User: The target is the bacterial protein Pathogenicity locus, or possibly one domain of it.

Target sequence: MSDFKKIPYVGEATEADLLALGYEDIASLKGADPDEMYERTRALGRGSDRCILYVYRMVCYYANTPHPDKAKLKWWIWKD

Starting binder: QSLRERSRELAARFPGVSVRSLVASGRELLRMREREHGVSMEEAARRGRLSDDERSEYEFAVLATVLAEQ

Modelled complex:
Amino acid sequence: MSDFKKIPYVGEATEADLLALGYEDIASLKGADPDEMYERTRALGRGSDRCILYVYRMVCYYANTPHPDKAKLKWWIWKD
Amino acid sequence: QSLRERSRELAARFPGVSVRSLVASGRELLRMREREHGVSMEEAARRGRLSDDERSEYEFAVLATVLAEQ
Repeated sequence: MSDFKKIPYVGEATEADLLALGYEDIASLKGADPDEMYERTRALGRGSDRCILYVYRMVCYYANTPHPDKAKLKWWIWKD
Repeated sequence: QSLRERSRELAARFPGVSVRSLVASGRELLRMREREHGVSMEEAARRGRLSDDERSEYEFAVLATVLAEQ
């Protein structure tokens, strides 16, 4: 199993989406572009719910931040 | 303003986000906070233990639940 579910709001569906994009673990998200990730998820037919994009923004923040602010680990604050 | 009206306003603030995603987020939020407080969010609120941020989170979870019941 990957370590993605350590991140709040990341469950089985998000884990499967990230694995389908080729990411193995949280560390592999460093430097990833959440907009590019979302477009690939849509291209794979895995969904277009914008929550997916907002979650991707949050997980990329998590991966790039050694001491993430807990207030920022709420996917809805990452909406447009 | 009724809970139904407020729940619809919540949904309107997240165009392109499914009700299912909002509900799932609300449920997970409640579970996380219950683990942190050792009691339900309702009980924590009764004891005066919710920060302003946590109170907003609790309201989000309640409104998402109302959406699911519609």

All structures and binding effects here are computed, and only experiments could confirm them.

The first trial edits binder loop residue S18. Is the S18V variant a weaker or stronger partner for the target?

Advisor: Weaker, the prediction suggests. Neither version docks reliably, so there are no contacts to explain why. The starting binder remains the parent sequence.

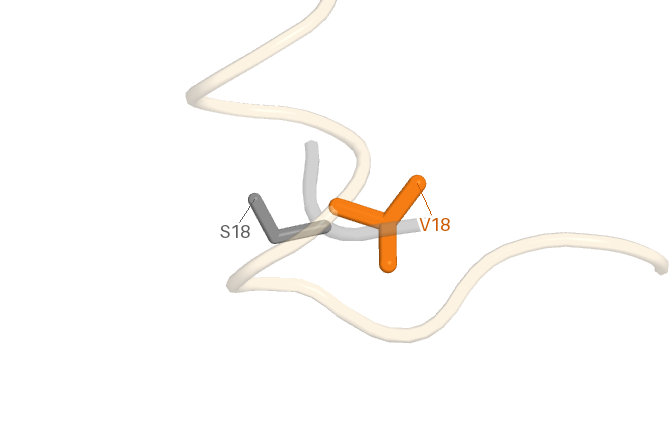
S18V is overlaid with the old side chain gray and the new orange; target residues, blue in close-ups, are too distant to appear. Here and below, any dashes link polar atoms that lie close in one sampled model; the text follows the consensus of the predictions, so the two can differ.

User: Say whether G16Y/S18R, in the same loop, raises binding.

Advisor: It doesn't; it lowers predicted binding. The binder's placement is still uncertain, and neither edit can be blamed alone.

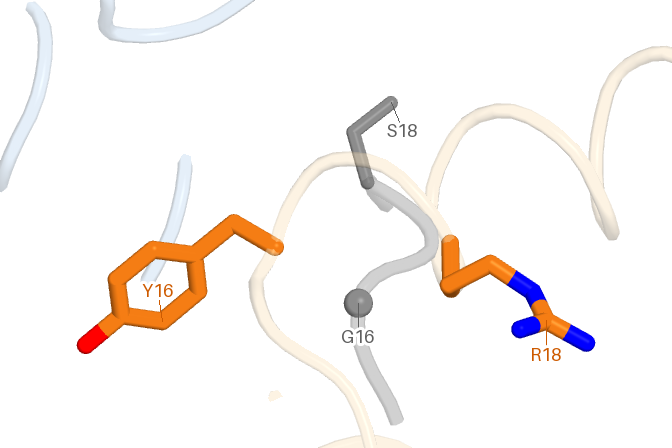
G16Y/S18R is shown in overlay, with no target residue nearby.

User: Explain whether V66A, in binder helix 4, gains or loses affinity compared with the parent sequence.

Advisor: It gains a great deal of predicted affinity, and V66A is carried forward. The binder now docks convincingly, yet A66 makes no lasting target contact. The benefit may be indirect, perhaps through how the binder's helices fit together.

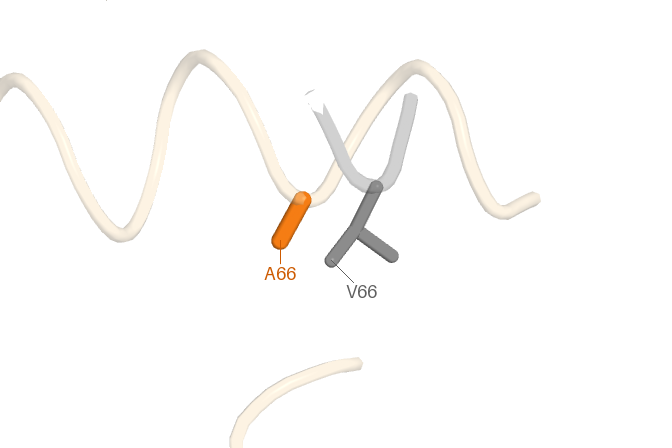
V66A is shown with no target residue in range.

User: Binder loop residue V17 nestles against target R50, C51, Y54 and W75. Is binding lower or higher after V17F?

Advisor: Much lower, as modelled, with no dependable docking. The phenyl ring is probably too large for the space valine fills.

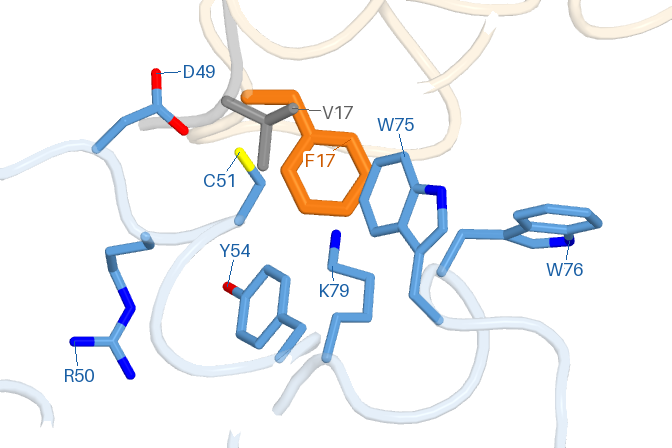
V17F is shown with target R50, C51, Y54, W75 and their neighbours.

User: Binder S18 hydrogen-bonds to target D49 through both backbone and side chain. Is complex formation favoured or disfavoured by S18Y?

Advisor: Strongly disfavoured in the prediction, which no longer settles on an arrangement. Tyrosine keeps a hydroxyl but likely holds it too far out to replace serine's.

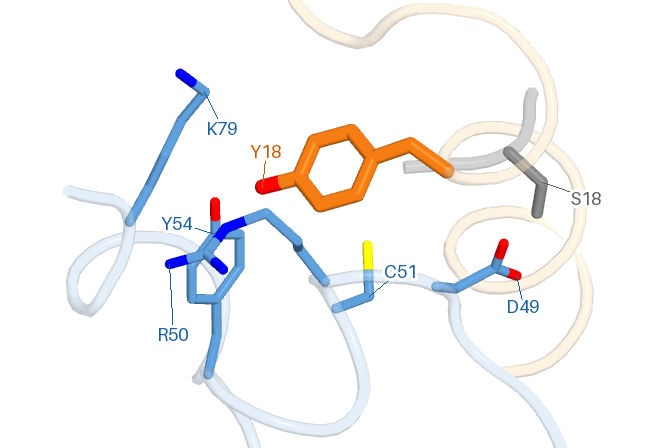
S18Y is shown with target D49, R50, C51, Y54 and K79.

User: Back at the binder valine lying against target Y54 and W75, would V17M hurt how this binder sticks?

Advisor: Yes, it's predicted to hurt badly, leaving the docking uncertain. Methionine is also hydrophobic, so valine's short, branched shape seems to matter.

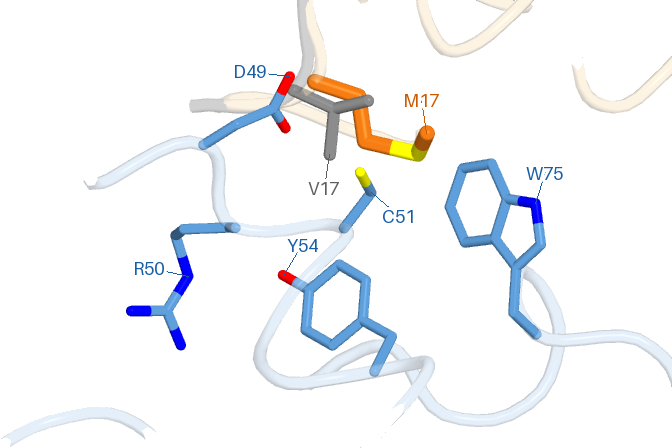
V17M is overlaid beside target D49, R50, C51, Y54 and W75.

User: D53, in binder helix 4, forms a salt bridge with target K74. Is the D53N variant a weaker or stronger partner?

Advisor: Far weaker, it appears from the prediction. The binder sits differently, with N53 hydrogen-bonding to target R50 and D80 and resting against R50. Asparagine keeps the size but drops the charge, suggesting that the salt bridge helps orient the binder.

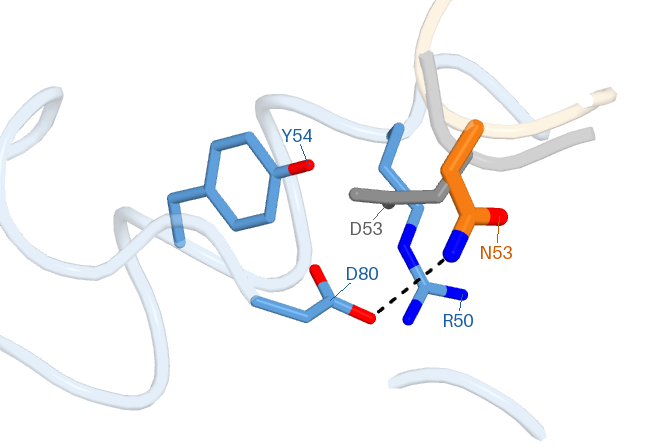
D53N is overlaid beside target R50, Y54 and D80.

User: E57, on the same helix, leans on target K74 and pairs with its charge. Say whether E57Y raises binding.

Advisor: It doesn't; computed binding falls sharply, and no clear placement emerges. Losing the charge or adding a bulky ring could be responsible.

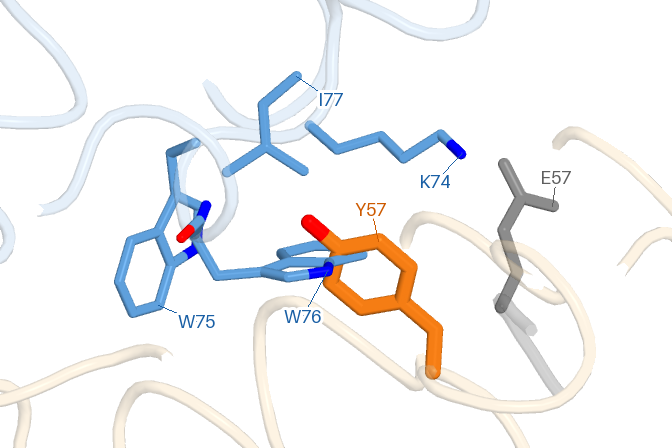
E57Y is overlaid beside target K74, W75, W76 and I77.

User: R13, in binder helix 1, grazes target K79, while R33, in helix 2, has no consistent target contact. Explain whether R13A/R33Y gains or loses affinity.

Advisor: It gains substantially in predicted affinity, so both edits join the parent sequence. A13 makes a backbone hydrogen bond to target K79, binder S25 now meets target Y9, and Y33 has no stable partner on the target. Trimming R13 may let the backbone approach K79, but neither edit is tested alone.

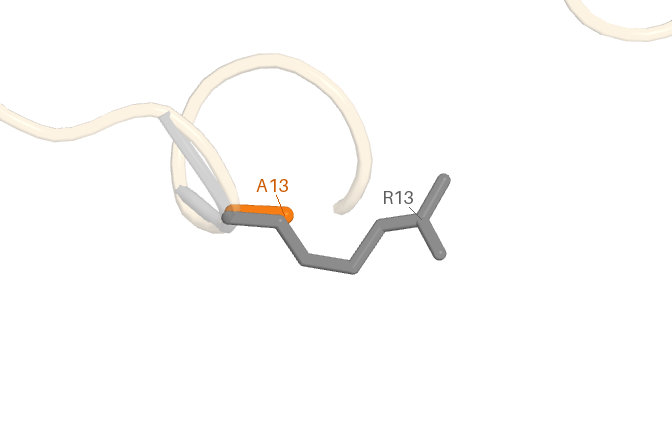
R13A is shown with no target residue close enough to draw.

User: Binder V17 retains its contacts, and E36, in helix 2, just brushes target K70. Is binding lower or higher after V17I/E36P?

Advisor: Far lower, by prediction, and the docking becomes unreliable. Isoleucine may crowd the valine's site, proline may disrupt the helix, or both.

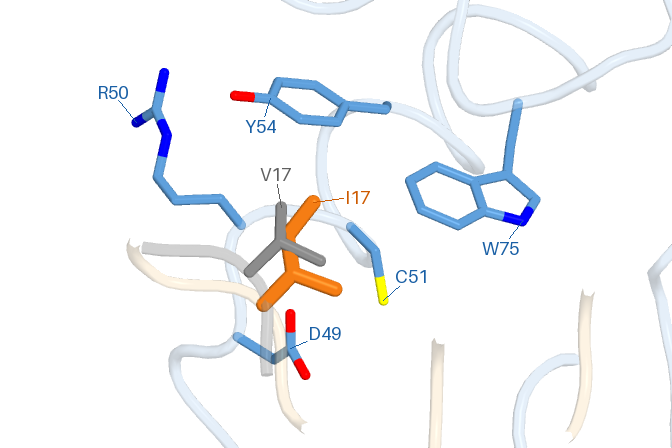
V17I is shown with target D49, R50, C51, Y54 and W75.

User: Binder loop residue P15 lightly touches target R50 and Y54, which V17 also contacts. Is complex formation favoured or disfavoured by P15K/V17S?

Advisor: Heavily disfavoured, as computed, with no trustworthy arrangement. Serine plausibly gives up hydrophobic packing, while lysine may loosen the loop or repel R50. Their effects can't be separated.

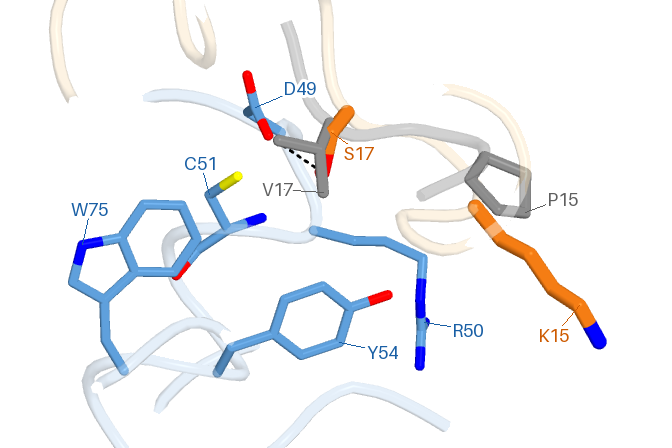
P15K/V17S is shown with target D49, R50, C51, Y54 and W75.

User: Binder D53 still pairs with target K74. Would D53W hurt how this binder sticks?

Advisor: Yes, it's predicted to hurt considerably. W53 lies against target K70, A71 and K74, but that packing apparently cannot replace the salt bridge.

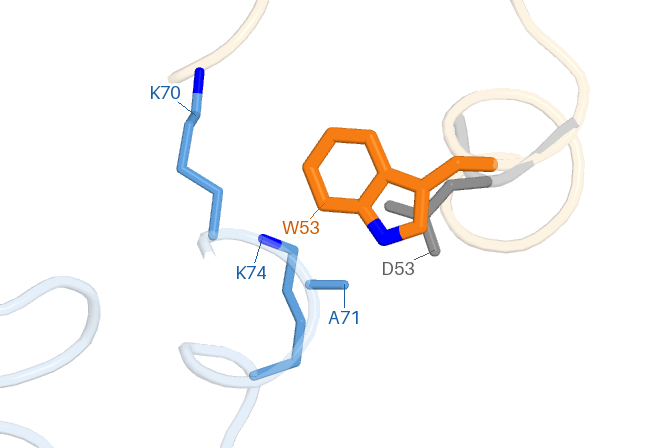
D53W is shown with target K70, A71 and K74.

User: At that same salt bridge, is the D53P variant a weaker or stronger partner?

Advisor: Much weaker, the modelling suggests. P53 keeps no regular contact with the target. The missing negative charge is again the likely cause, and proline may also disturb the helix.

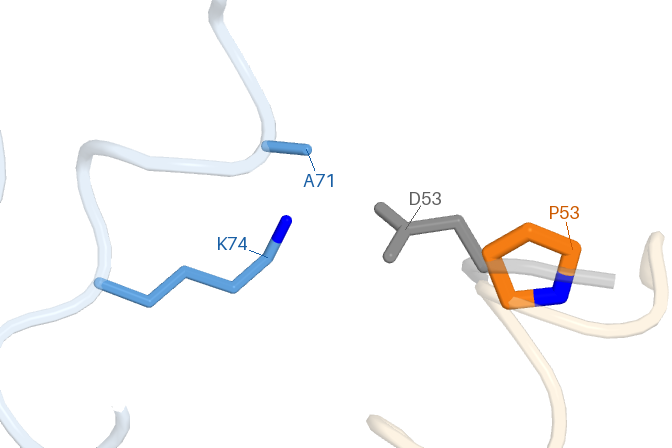
D53P is shown with target A71 and K74.

User: M32, in binder helix 2, rests on target Y9. Say whether M32F raises binding.

Advisor: It doesn't; expected binding drops steeply. F32 has no lasting hold on the target, binder S25 and E28 leave Y9, and binder E57 loses its salt bridge to target K74. The rigid ring probably cannot settle where flexible methionine does.

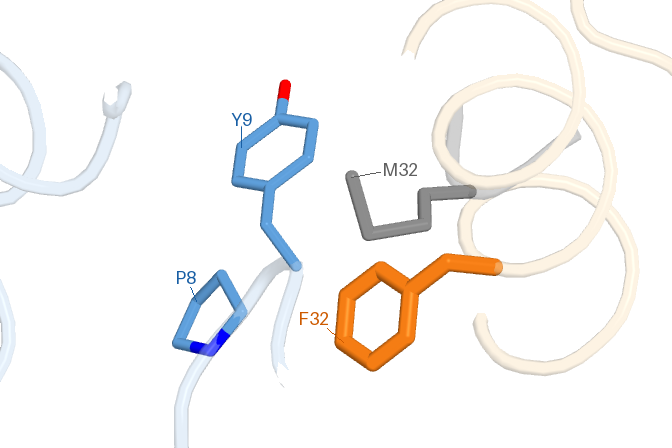
M32F is shown with target P8 and Y9.

User: Binder V17 sits against target R50, C51, Y54 and W75, and F60, in helix 4, against target W76. Explain whether V17E/F60W gains or loses affinity.

Advisor: It loses a lot of predicted affinity, and its placement is unresolved. Burying a charge at 17 could be costly, as could enlarging the ring at 60.

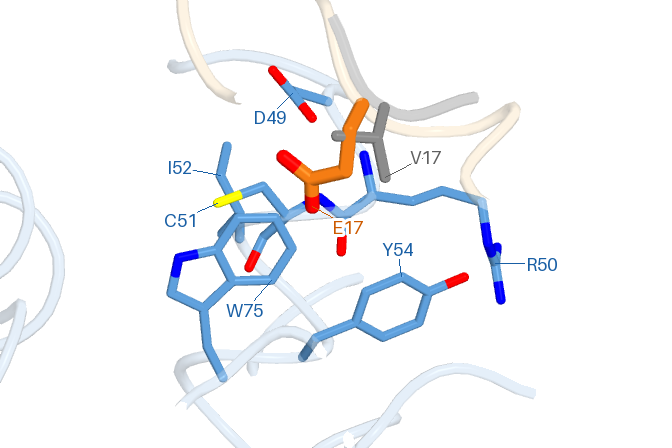
V17E is overlaid beside target D49, R50, C51, I52, Y54 and W75.

User: L29, in binder helix 2, touches target Y9 and W76. Is binding lower or higher after L29A?

Advisor: Higher, as modelled, and L29A enters the parent sequence. A29 keeps only the Y9 contact, but binder M32 reaches target P8 and binder D53 reaches target A71. Binder E57 trades its salt bridge with target K74 for a hydrogen bond to Y9. The smaller side chain may let its neighbours seat more closely.

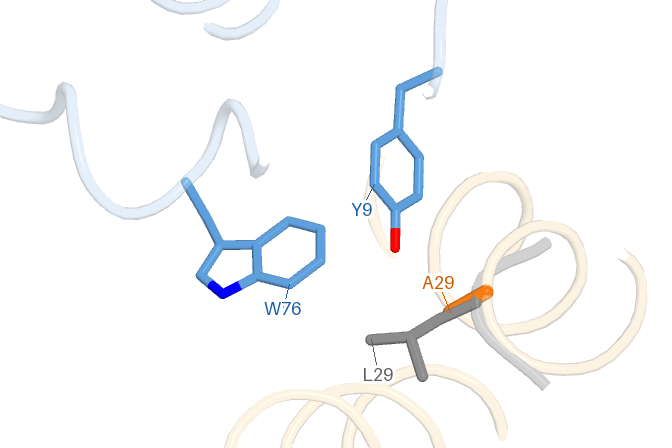
L29A is shown with target Y9 and W76.

User: Binder F60 still lies against target W76. Is complex formation favoured or disfavoured by F60I?

Advisor: Strongly disfavoured, according to the prediction. I60 still touches W76, binder F14 gains target W75, and the E57 salt bridge returns. However, binder V17 loses W75 and binder D53 loses target A71. The flat ring may seat the binder in a way isoleucine cannot.

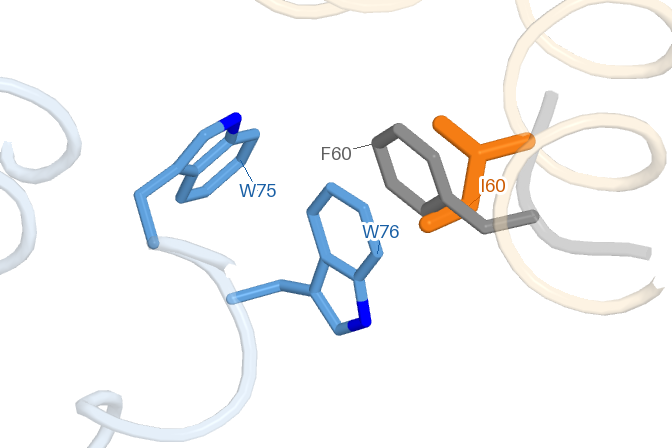
F60I is shown with target W75 and W76.

User: S25, in binder helix 2, touches target Y9 and W75 and hydrogen-bonds to W75. Would S25L hurt how this binder sticks?

Advisor: Yes, it's predicted to hurt severely. L25 contacts target C51 and W75 without the hydrogen bond. Binder F14 and F60 gain W75 and the E57 salt bridge re-forms, but binder V17 loses target Y54 and W75, and binder S21 loses C51. Leucine likely wedges these neighbours away.

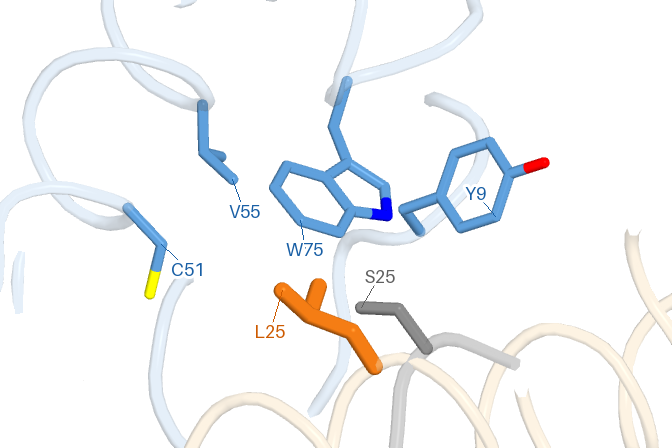
S25L is shown with target Y9, C51, V55 and W75.

User: Which design ranks best overall, and what does this target want from a binder?

Advisor: The best carries R13A/L29A/R33Y/V66A. It has a confidently modelled interface and is predicted to bind far better than the start.

Its sequence: QSLRERSRELAAAFPGVSVRSLVASGREALRMYEREHGVSMEEAARRGRLSDDERSEYEFAVLATALAEQ

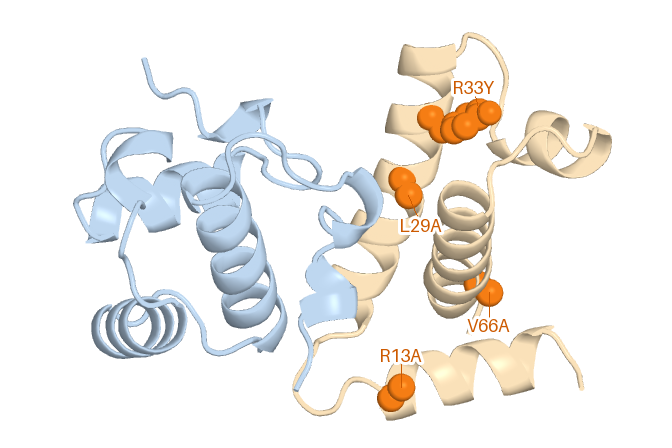
The whole complex shows the target in pale blue, the binder in pale orange and the R13A/L29A/R33Y/V66A side chains as orange spheres.

The predictions favour compact side chains in and just after the binder's loop: valine at 17 against target R50, C51, Y54 and W75, and serines at 18 and 21 hydrogen-bonding to target D49. Binder A13 and G16 add backbone hydrogen bonds to target K79 and R50, respectively.

Along helix 2, they favour a small hydroxyl at 25 for target W75, alanine at 29 for Y9, and flexible methionine at 32 for P8 and Y9. Helix 4 does best with a negative charge at 53 for target K74, phenylalanine at 60 for W76, and alanine at 66, outside the interface. Glutamate suits 57, where it meets target Y9, K74 and W76, though its salt bridge appears dispensable.

They disfavour extra bulk at 17, 18 or 25, aromatic rings at 32 or 57, and loss of the charge at 53 or the ring at 60.